The target is a group-specific protein from Bacilli.

Target sequence: MRMCQEKIREMLREADYDLVFWDSRELRRRTSMSWNFIVEQFFYHPDFPKRKIGSKWLFPARETRQFLERWLLEQ

Starting nanobody, numbered sequentially: QLQLVESGGGLVQAGGSLRLSCTASGSAILMGWFRQGPGKEREFVASISVASGTTYYVDSVKGRFTISRDNAKNTLYLQMNSLKSEDTAVYYCAALSERDGEISEHWGKGTRVTVSS

Folding the sequences together gives this model.
């Protein structure tokens, strides 16, 4: 957790959040999926790497990409 | 702020049935049930998509529990049949809402289900 927080702070200083975390808008943009589809397929899936930080849901970019790639291969 | 109010919990003998209800004060995109048994972490039970009606269940309840929703009453149901002692838990209604691209998580206070052998 401390390592992740330090990495997050570094990315915030660079003013580019896309490379560390996706927010809900970025997740929709990156996947071209509707919210209904994302919610239906992933949000309660135990392996989906969602993180609640403060009042927002954030999706670690690398882990989320890996999850989605694996999920697609299984379709 | 979305509010969720559960009802329908109680004491039931093994093999029996109960129906849980959850009334929502506003719109959601996904609703579901979670449960927390004694000494255990809260676990997913079932979900239903508000738009598509698609359902998912944890394996341990599949075939015994049915999730459904009444759009007109904005009410979520969990029909629990063939209850087992391991189904004893506090059952929580959960919902996800969306505003301006942000997902908000909402939880009810829970309703207790006790299954006696």
């Amino acid at each position: 957790m401390r390592m992740c927080q330090e990495k997050i702070r570094e990315m915030l200083r660079e003013a580019d959040y896309d490379l560390v975390f996706w927010d809900s808008r970025e997740l929709r943009r990156r996947t071209s999926m509707s919210w209904n589809f994302i919610v239906e397929q992933f949000f309660y899936h135990p392996d989906f790497p969602k993180r609640k930080i403060g009042s927002k849901w954030l999706f670690p970019a690398r882990e989320t990409r890996q999850f989605l790639e694996r999920w697609l291969l299984e379709q | 702020q979305l509010q969720l109010v559960e009802s329908g919990g109680g004491l039931v003998q093994a093999g029996g049935s109960l129906r849980l209800s959850c009334t929502a004060s506003g719109s959601a995109i996904l609703m579901g049930w979670f449960r927390q048994g004694p000494g255990k972490e809260r676990e997913f039970v079932a979900s239903i998509s508000v738009a598509s009606g698609t359902t998912y269940y944890v394996d341990s309840v599949k075939g015994r529990f049915t999730i459904s929703r009444d759009n007109a009453k904005n009410t979520l149901y969990l029909q629990m049949n063939s209850l087992k002692s391991e189904d004893t838990a506090v059952y929580y209604c959960a919902a996800l809402s969306e505003r301006d691209g942000e997902i908000s998580e909402h939880w009810g206070k829970g309703t207790r289900v006790t299954v006696s052998s």

All structures and effects on binding are computed predictions, not measurements.

## Mutant 1

The binder bearing S to G at position 49, A to V at 95, I to F at 103 and E to D at 105 is predicted to underperform the starting design, which remains the template. There, binder S49 contacts target E40, I103 rests against target W35, V39, F43 and W57, and E105 meets target W57. The mutant cannot be placed reliably, leaving the cause open.

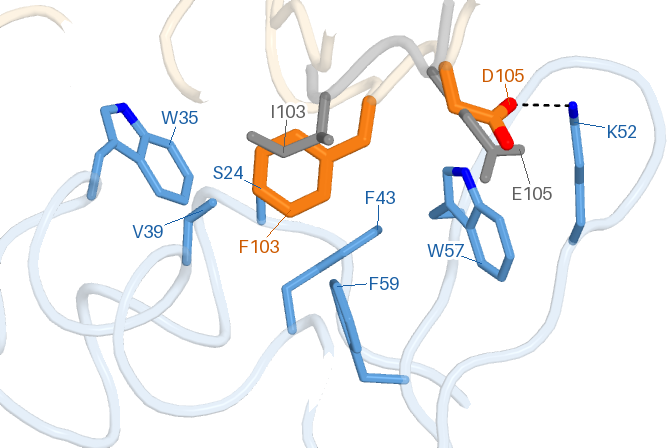
I to F at 103 and E to D at 105 near target W35, F43 and W57, with old side chains gray, new ones orange and target residues blue. In every panel, a dashed line is a polar contact in that particular model; a bond that most other predictions lack is treated as absent in the text.

## Mutant 2

The form with S to A at position 49, A to S at 51, Y to L at 56 and I to L at 103 is predicted to grip more tightly and becomes the template. Binder position 56 trades contact with target E40 and a hydrogen bond to Q41 for packing against target H45. Binder F44 gains target P46, while T54 loses its hold on target E40.

Binder A49 still meets target E40, S51 has no stable partner, and L103 keeps target W35, V39 and F43 but loses W57. The new packing may outweigh these losses, although no substitution is isolated.

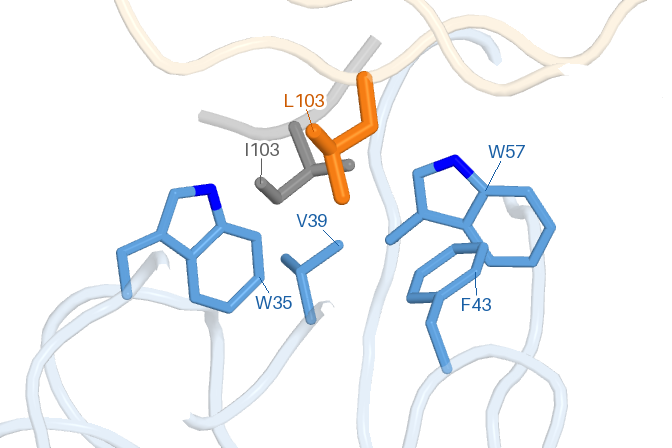
I to L at 103 near target W35, V39, F43 and W57.

## Mutant 3

Predicted binding after M to F at position 31, A to K at 49, A to I at 94 and E to L at 105 is greatly reduced. Binder M31 and A94 only graze target Y44 in the template, and A49 sits against target E40. Lysine could in principle pair with that glutamate, but no dependable complex emerges.

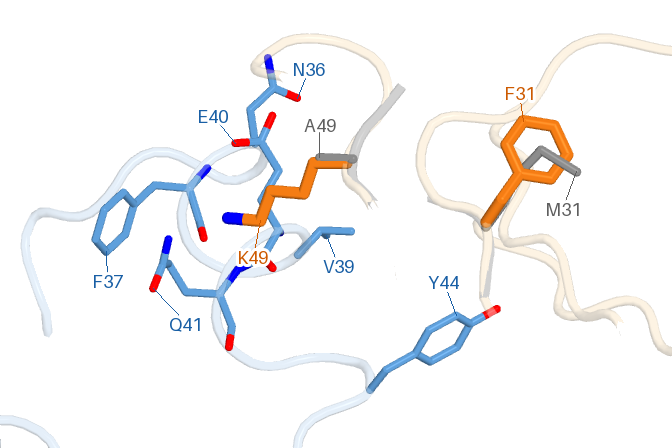
A to K at 49 and M to F at 31, overlaid on the template pose near target E40 and Y44.

## Mutant 4

The binder bearing A to E at position 49 and S to H at 52 is predicted to fall far below the template. Both original residues contact target E40, S52 through a hydrogen bond. Repulsion between glutamates is plausible, but the new arrangement is uncertain.

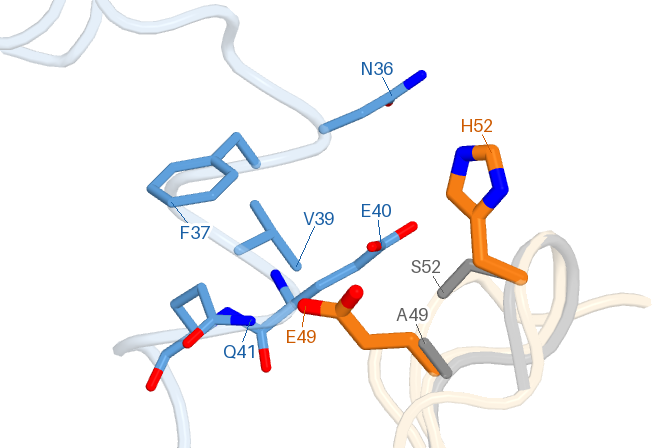
A to E at 49 and S to H at 52, overlaid on the template pose near target E40.

## Mutant 5

The form with S to M at position 47 and L to M at 96 is expected to grip far less tightly. Binder S47 and L96 lie against target Y44 and F43, respectively. Longer side chains may fit poorly beside these rings, though their contacts are unresolved.

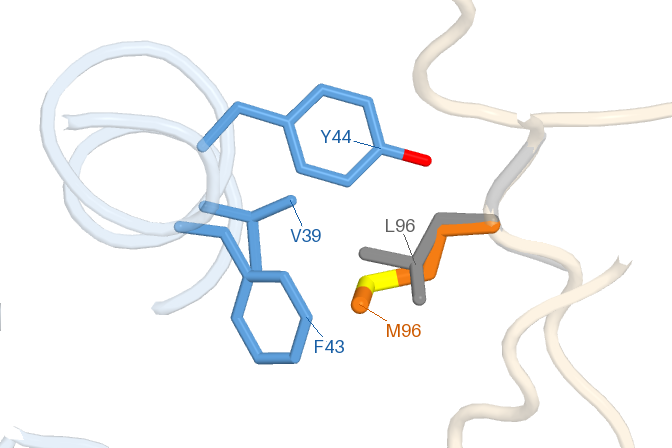
L to M at 96, overlaid on the template pose near target V39, F43 and Y44.

## Mutant 6

Computed binding after T to S at position 54 and L to Y at 56 drops sharply, with no reliable pose. Binder T54 only brushes target E40 and Q41, whereas L56 packs against target H45, so losing the leucine may matter more.

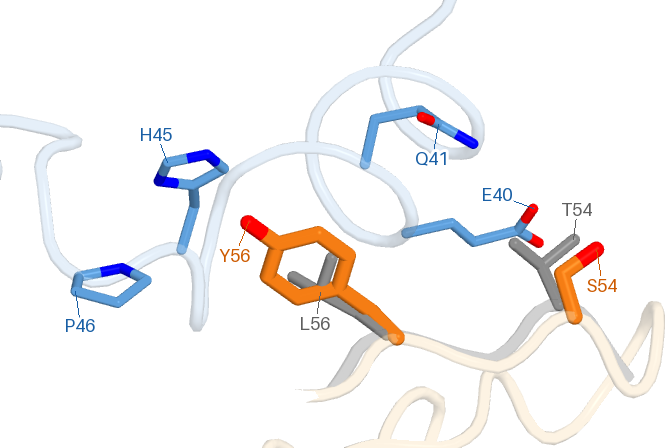
L to Y at 56 and T to S at 54, overlaid on the template pose near target Q41 and H45.

## Mutant 7

The binder bearing S to V at position 47, A to V at 95, L to T at 96 and L to F at 103 is predicted to trail the template badly. All four original residues engage the target's nonpolar patch of W35, V39, F43 and Y44, with the binder A95 backbone hydrogen-bonding to that tyrosine. Without a trustworthy complex, the responsible change is unknown.

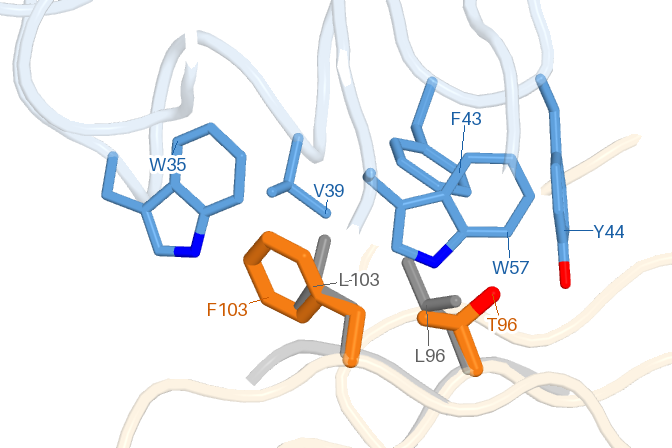
L to F at 103 and L to T at 96, overlaid on the template pose near target W35, V39 and F43.

## Mutant 8

The form with L to F at position 30 is predicted to hold the target far more weakly. Binder L30 fits against target V39 and Y44. The mutant's placement is unclear, but a rigid ring may be too bulky here.

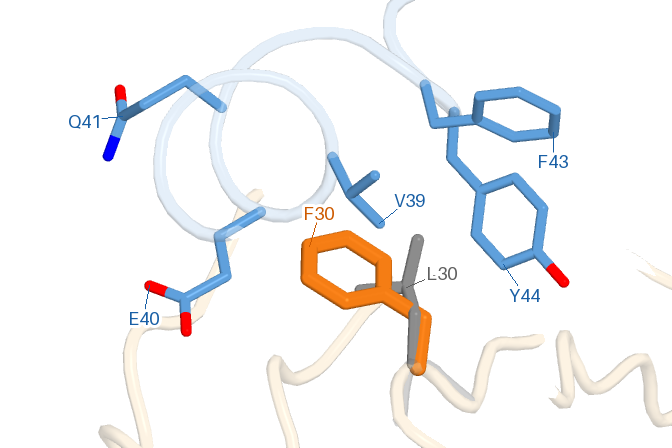
L to F at 30, overlaid on the template pose near target V39 and Y44.

## Mutant 9

Modelled binding after I to W at position 29 and E to I at 105 is much weaker. Binder I29 touches target V39, and E105 touches target W57. No credible pose shows whether tryptophan's bulk or the lost charge is responsible.

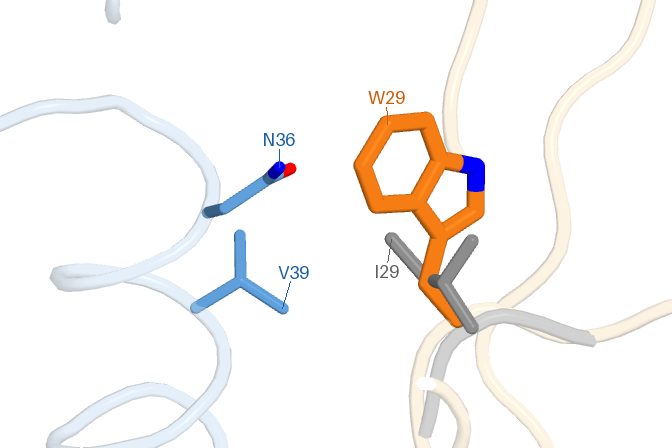
I to W at 29, overlaid on the template pose near target N36 and V39.

## Mutant 10

The binder bearing L to K at position 30 and L to G at 96 is predicted to perform far worse than the template. The two leucines cover target V39, F43 and Y44. Adding charge and removing a side chain probably spoils this nonpolar packing, although the new contacts are undetermined.

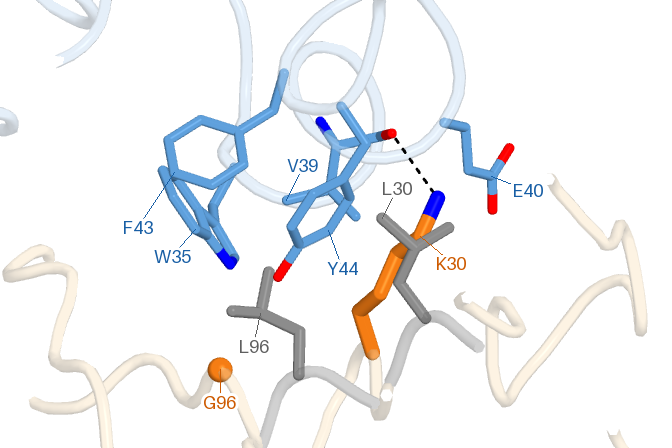
L to K at 30 and L to G at 96 near target V39, F43 and Y44.

## Mutant 11

The form with I to L at position 29, A to V at 49, G to D at 101 and E to P at 105 is expected to grip much more loosely. The original residues meet target V39, E40, W35 (marginally) and W57, respectively. Proline could distort the binder loop, but no dependable structure supports any one explanation.

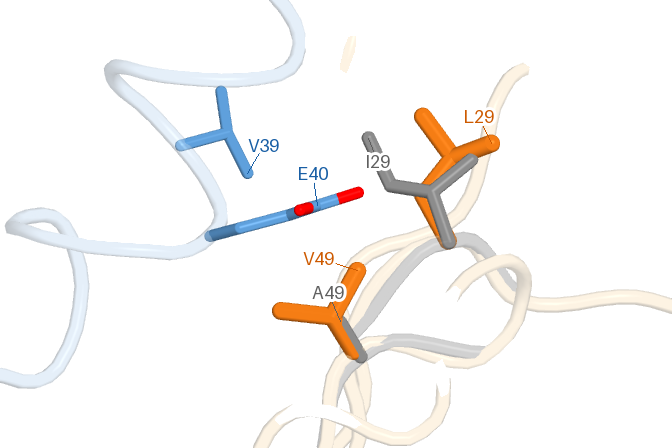
I to L at 29 and A to V at 49, overlaid on the template pose near target V39 and E40.

## Mutant 12

Predicted binding after G to M at position 101 is improved, and this mutant becomes the template. Glycine scarcely reaches target W35, whereas methionine packs against target R28 and W35 and makes a backbone hydrogen bond to the latter. Covering the tryptophan with a flexible, nonpolar side chain apparently outweighs the lost contact between binder L30 and target V39.

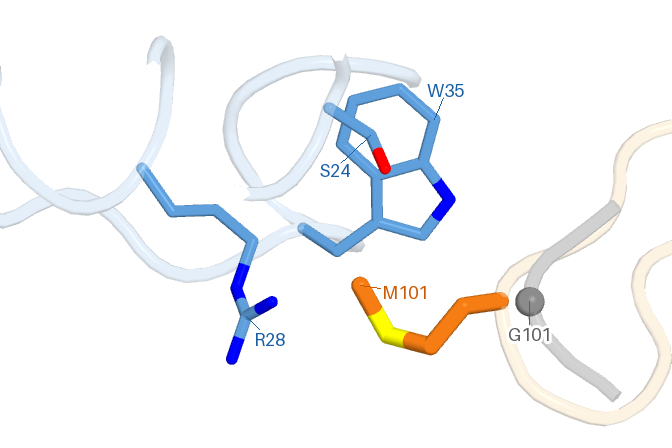
G to M at 101 near target S24, R28 and W35.

## Mutant 13

The binder bearing I to S at position 29 is predicted to underperform the template by a wide margin. Isoleucine contacts target V39, but serine finds no lasting partner. Target Y44 also loses its packing with binder A94 and its hydrogen bond to the binder A95 backbone, suggesting that position 29 helps seat the wider interface.

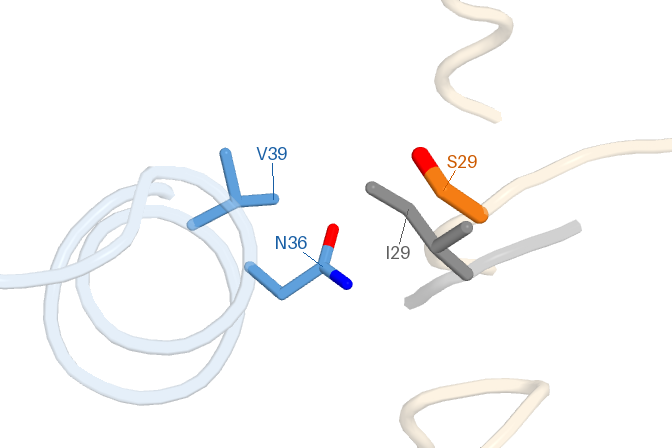
I to S at 29 near target N36 and V39.

## Mutant 14

The form with I to R at position 29 and E to I at 98 is predicted to grip more tightly and becomes the template. Binder R29 leaves target V39 to pack against N36 and E40, forming a salt bridge with the latter. Where binder E98 only skimmed target W35, I98 covers W35, N36 and V39.

Binder L96 also gains target V39, and the hydrogen bond to target E40 passes from binder S52 to S51. Both substitutions appear chemically suited to their surroundings, but their contributions cannot be separated.

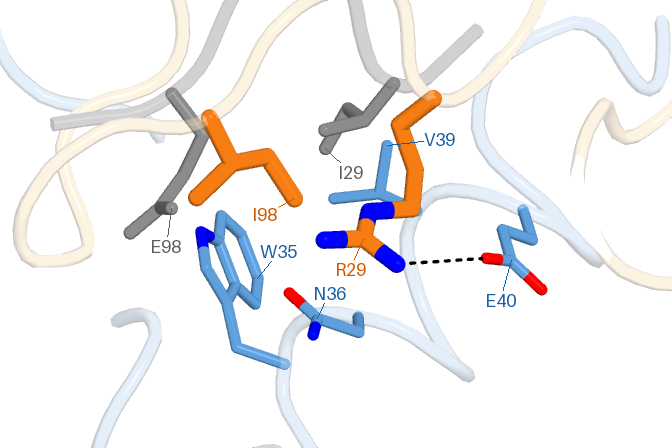
I to R at 29 and E to I at 98 near target W35, N36, V39 and E40.

## Mutant 15

Computed binding after R to I at position 29, S to A at 51, L to Y at 56 and M to G at 101 is greatly reduced. These reversions remove the side chains that bond to target E40 and pack against target H45, R28 and W35. Their combined loss is a likely cause, though the resulting pose is uncertain.

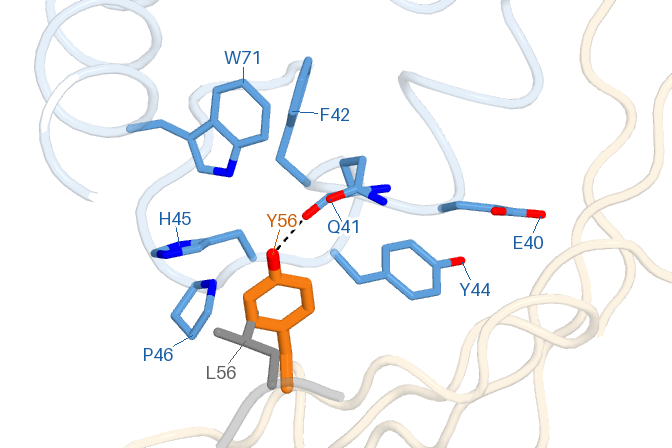
L to Y at 56 near target Q41, H45 and P46.

## Mutant 16

The binder bearing R to I at position 29, L to Y at 56, I to L at 98 and M to G at 101 is predicted to fall far short of the template. Binder I29 returns to target V39, and target E40 loses both the salt bridge and its hydrogen bond from binder S51. Binder Y56 exchanges target H45 for packing and a hydrogen bond with Q41.

Binder L98 retains only target W35, and G101 keeps only its backbone bond to that residue. The recovered contacts seem unable to offset the losses.

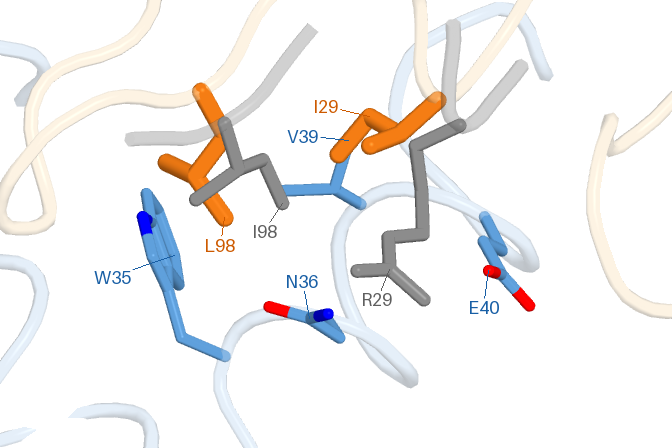
I to L at 98 and R to I at 29 near target W35, N36, V39 and E40.

## Mutant 17

The form with L to H at position 56 and L to M at 96 is expected to bind far less tightly. Binder L56 meets target H45, and L96 spans target V39, F43 and Y44. Leucine's branched, nonpolar shape may suit both sites, but the mutant has no reliable geometry for comparison.

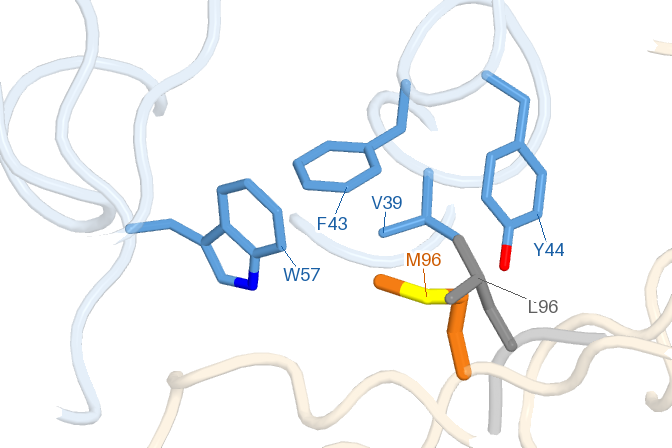
L to M at 96 near target V39, F43, Y44 and W57.

## Mutant 18

Predicted binding after L to V at position 30 and A to W at 94 falls steeply. Both original residues contact target Y44, and binder L30 also meets target E40. Valine may be too short or tryptophan too large, but the complex is too uncertain to tell.

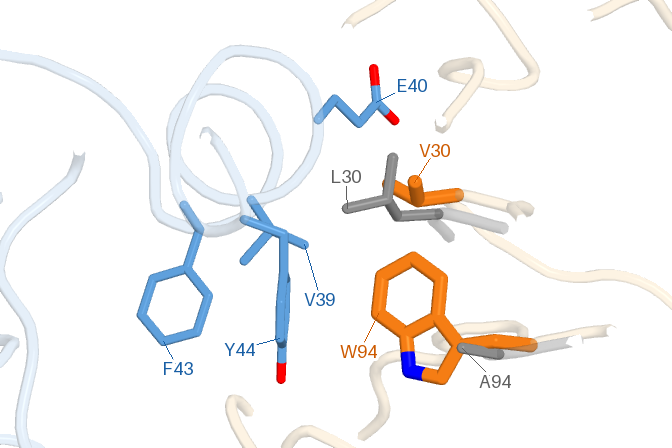
L to V at 30 and A to W at 94 near target E40 and Y44.

## Final design

The best design is mutant 14, which carries the substitutions of mutants 2, 12 and 14. It is predicted to bind far better than the starting nanobody, with moderate confidence in its interface.

Final sequence: QLQLVESGGGLVQAGGSLRLSCTASGSARLMGWFRQGPGKEREFVASIAVSSGTTLYVDSVKGRFTISRDNAKNTLYLQMNSLKSEDTAVYYCAALSIRDMELSEHWGKGTRVTVSS

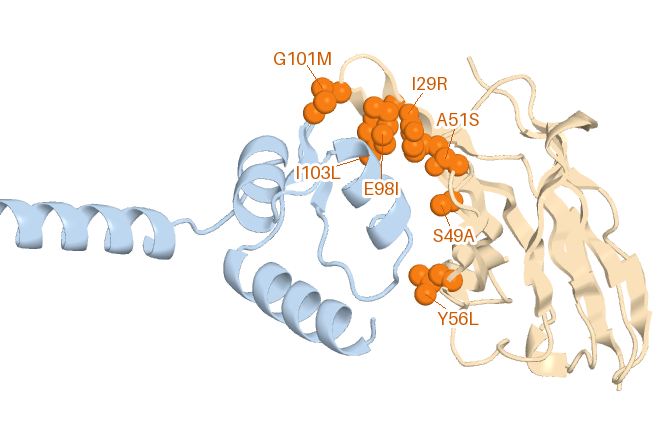
The final complex, with the target pale blue, the binder pale orange and side chains that differ from the start as orange spheres.

The predictions favor nonpolar coverage of target W35, V39, F43 and W57 by binder L96, I98, M101 and L103. Of the gains, only that from M101 is isolated. Target Y44 is surrounded by binder L30, F34, F44, S47, A94 and L96 and bonds to the binder A95 backbone, while binder L56 covers target H45.

Around target E40, the favored binder offers a positive charge at 29, a small residue at 49 and a hydroxyl at 51. Binder E105 adds a second salt bridge, to target K52, and lies against target W57.

The clearest substitutions to avoid are phenylalanine at 30 and serine at 29, each strongly disfavored alone. Combined substitutions argue less directly against charge at 49, tyrosine at 56, bulk at 47, 94 or 95, and replacement of binder L96 or E105.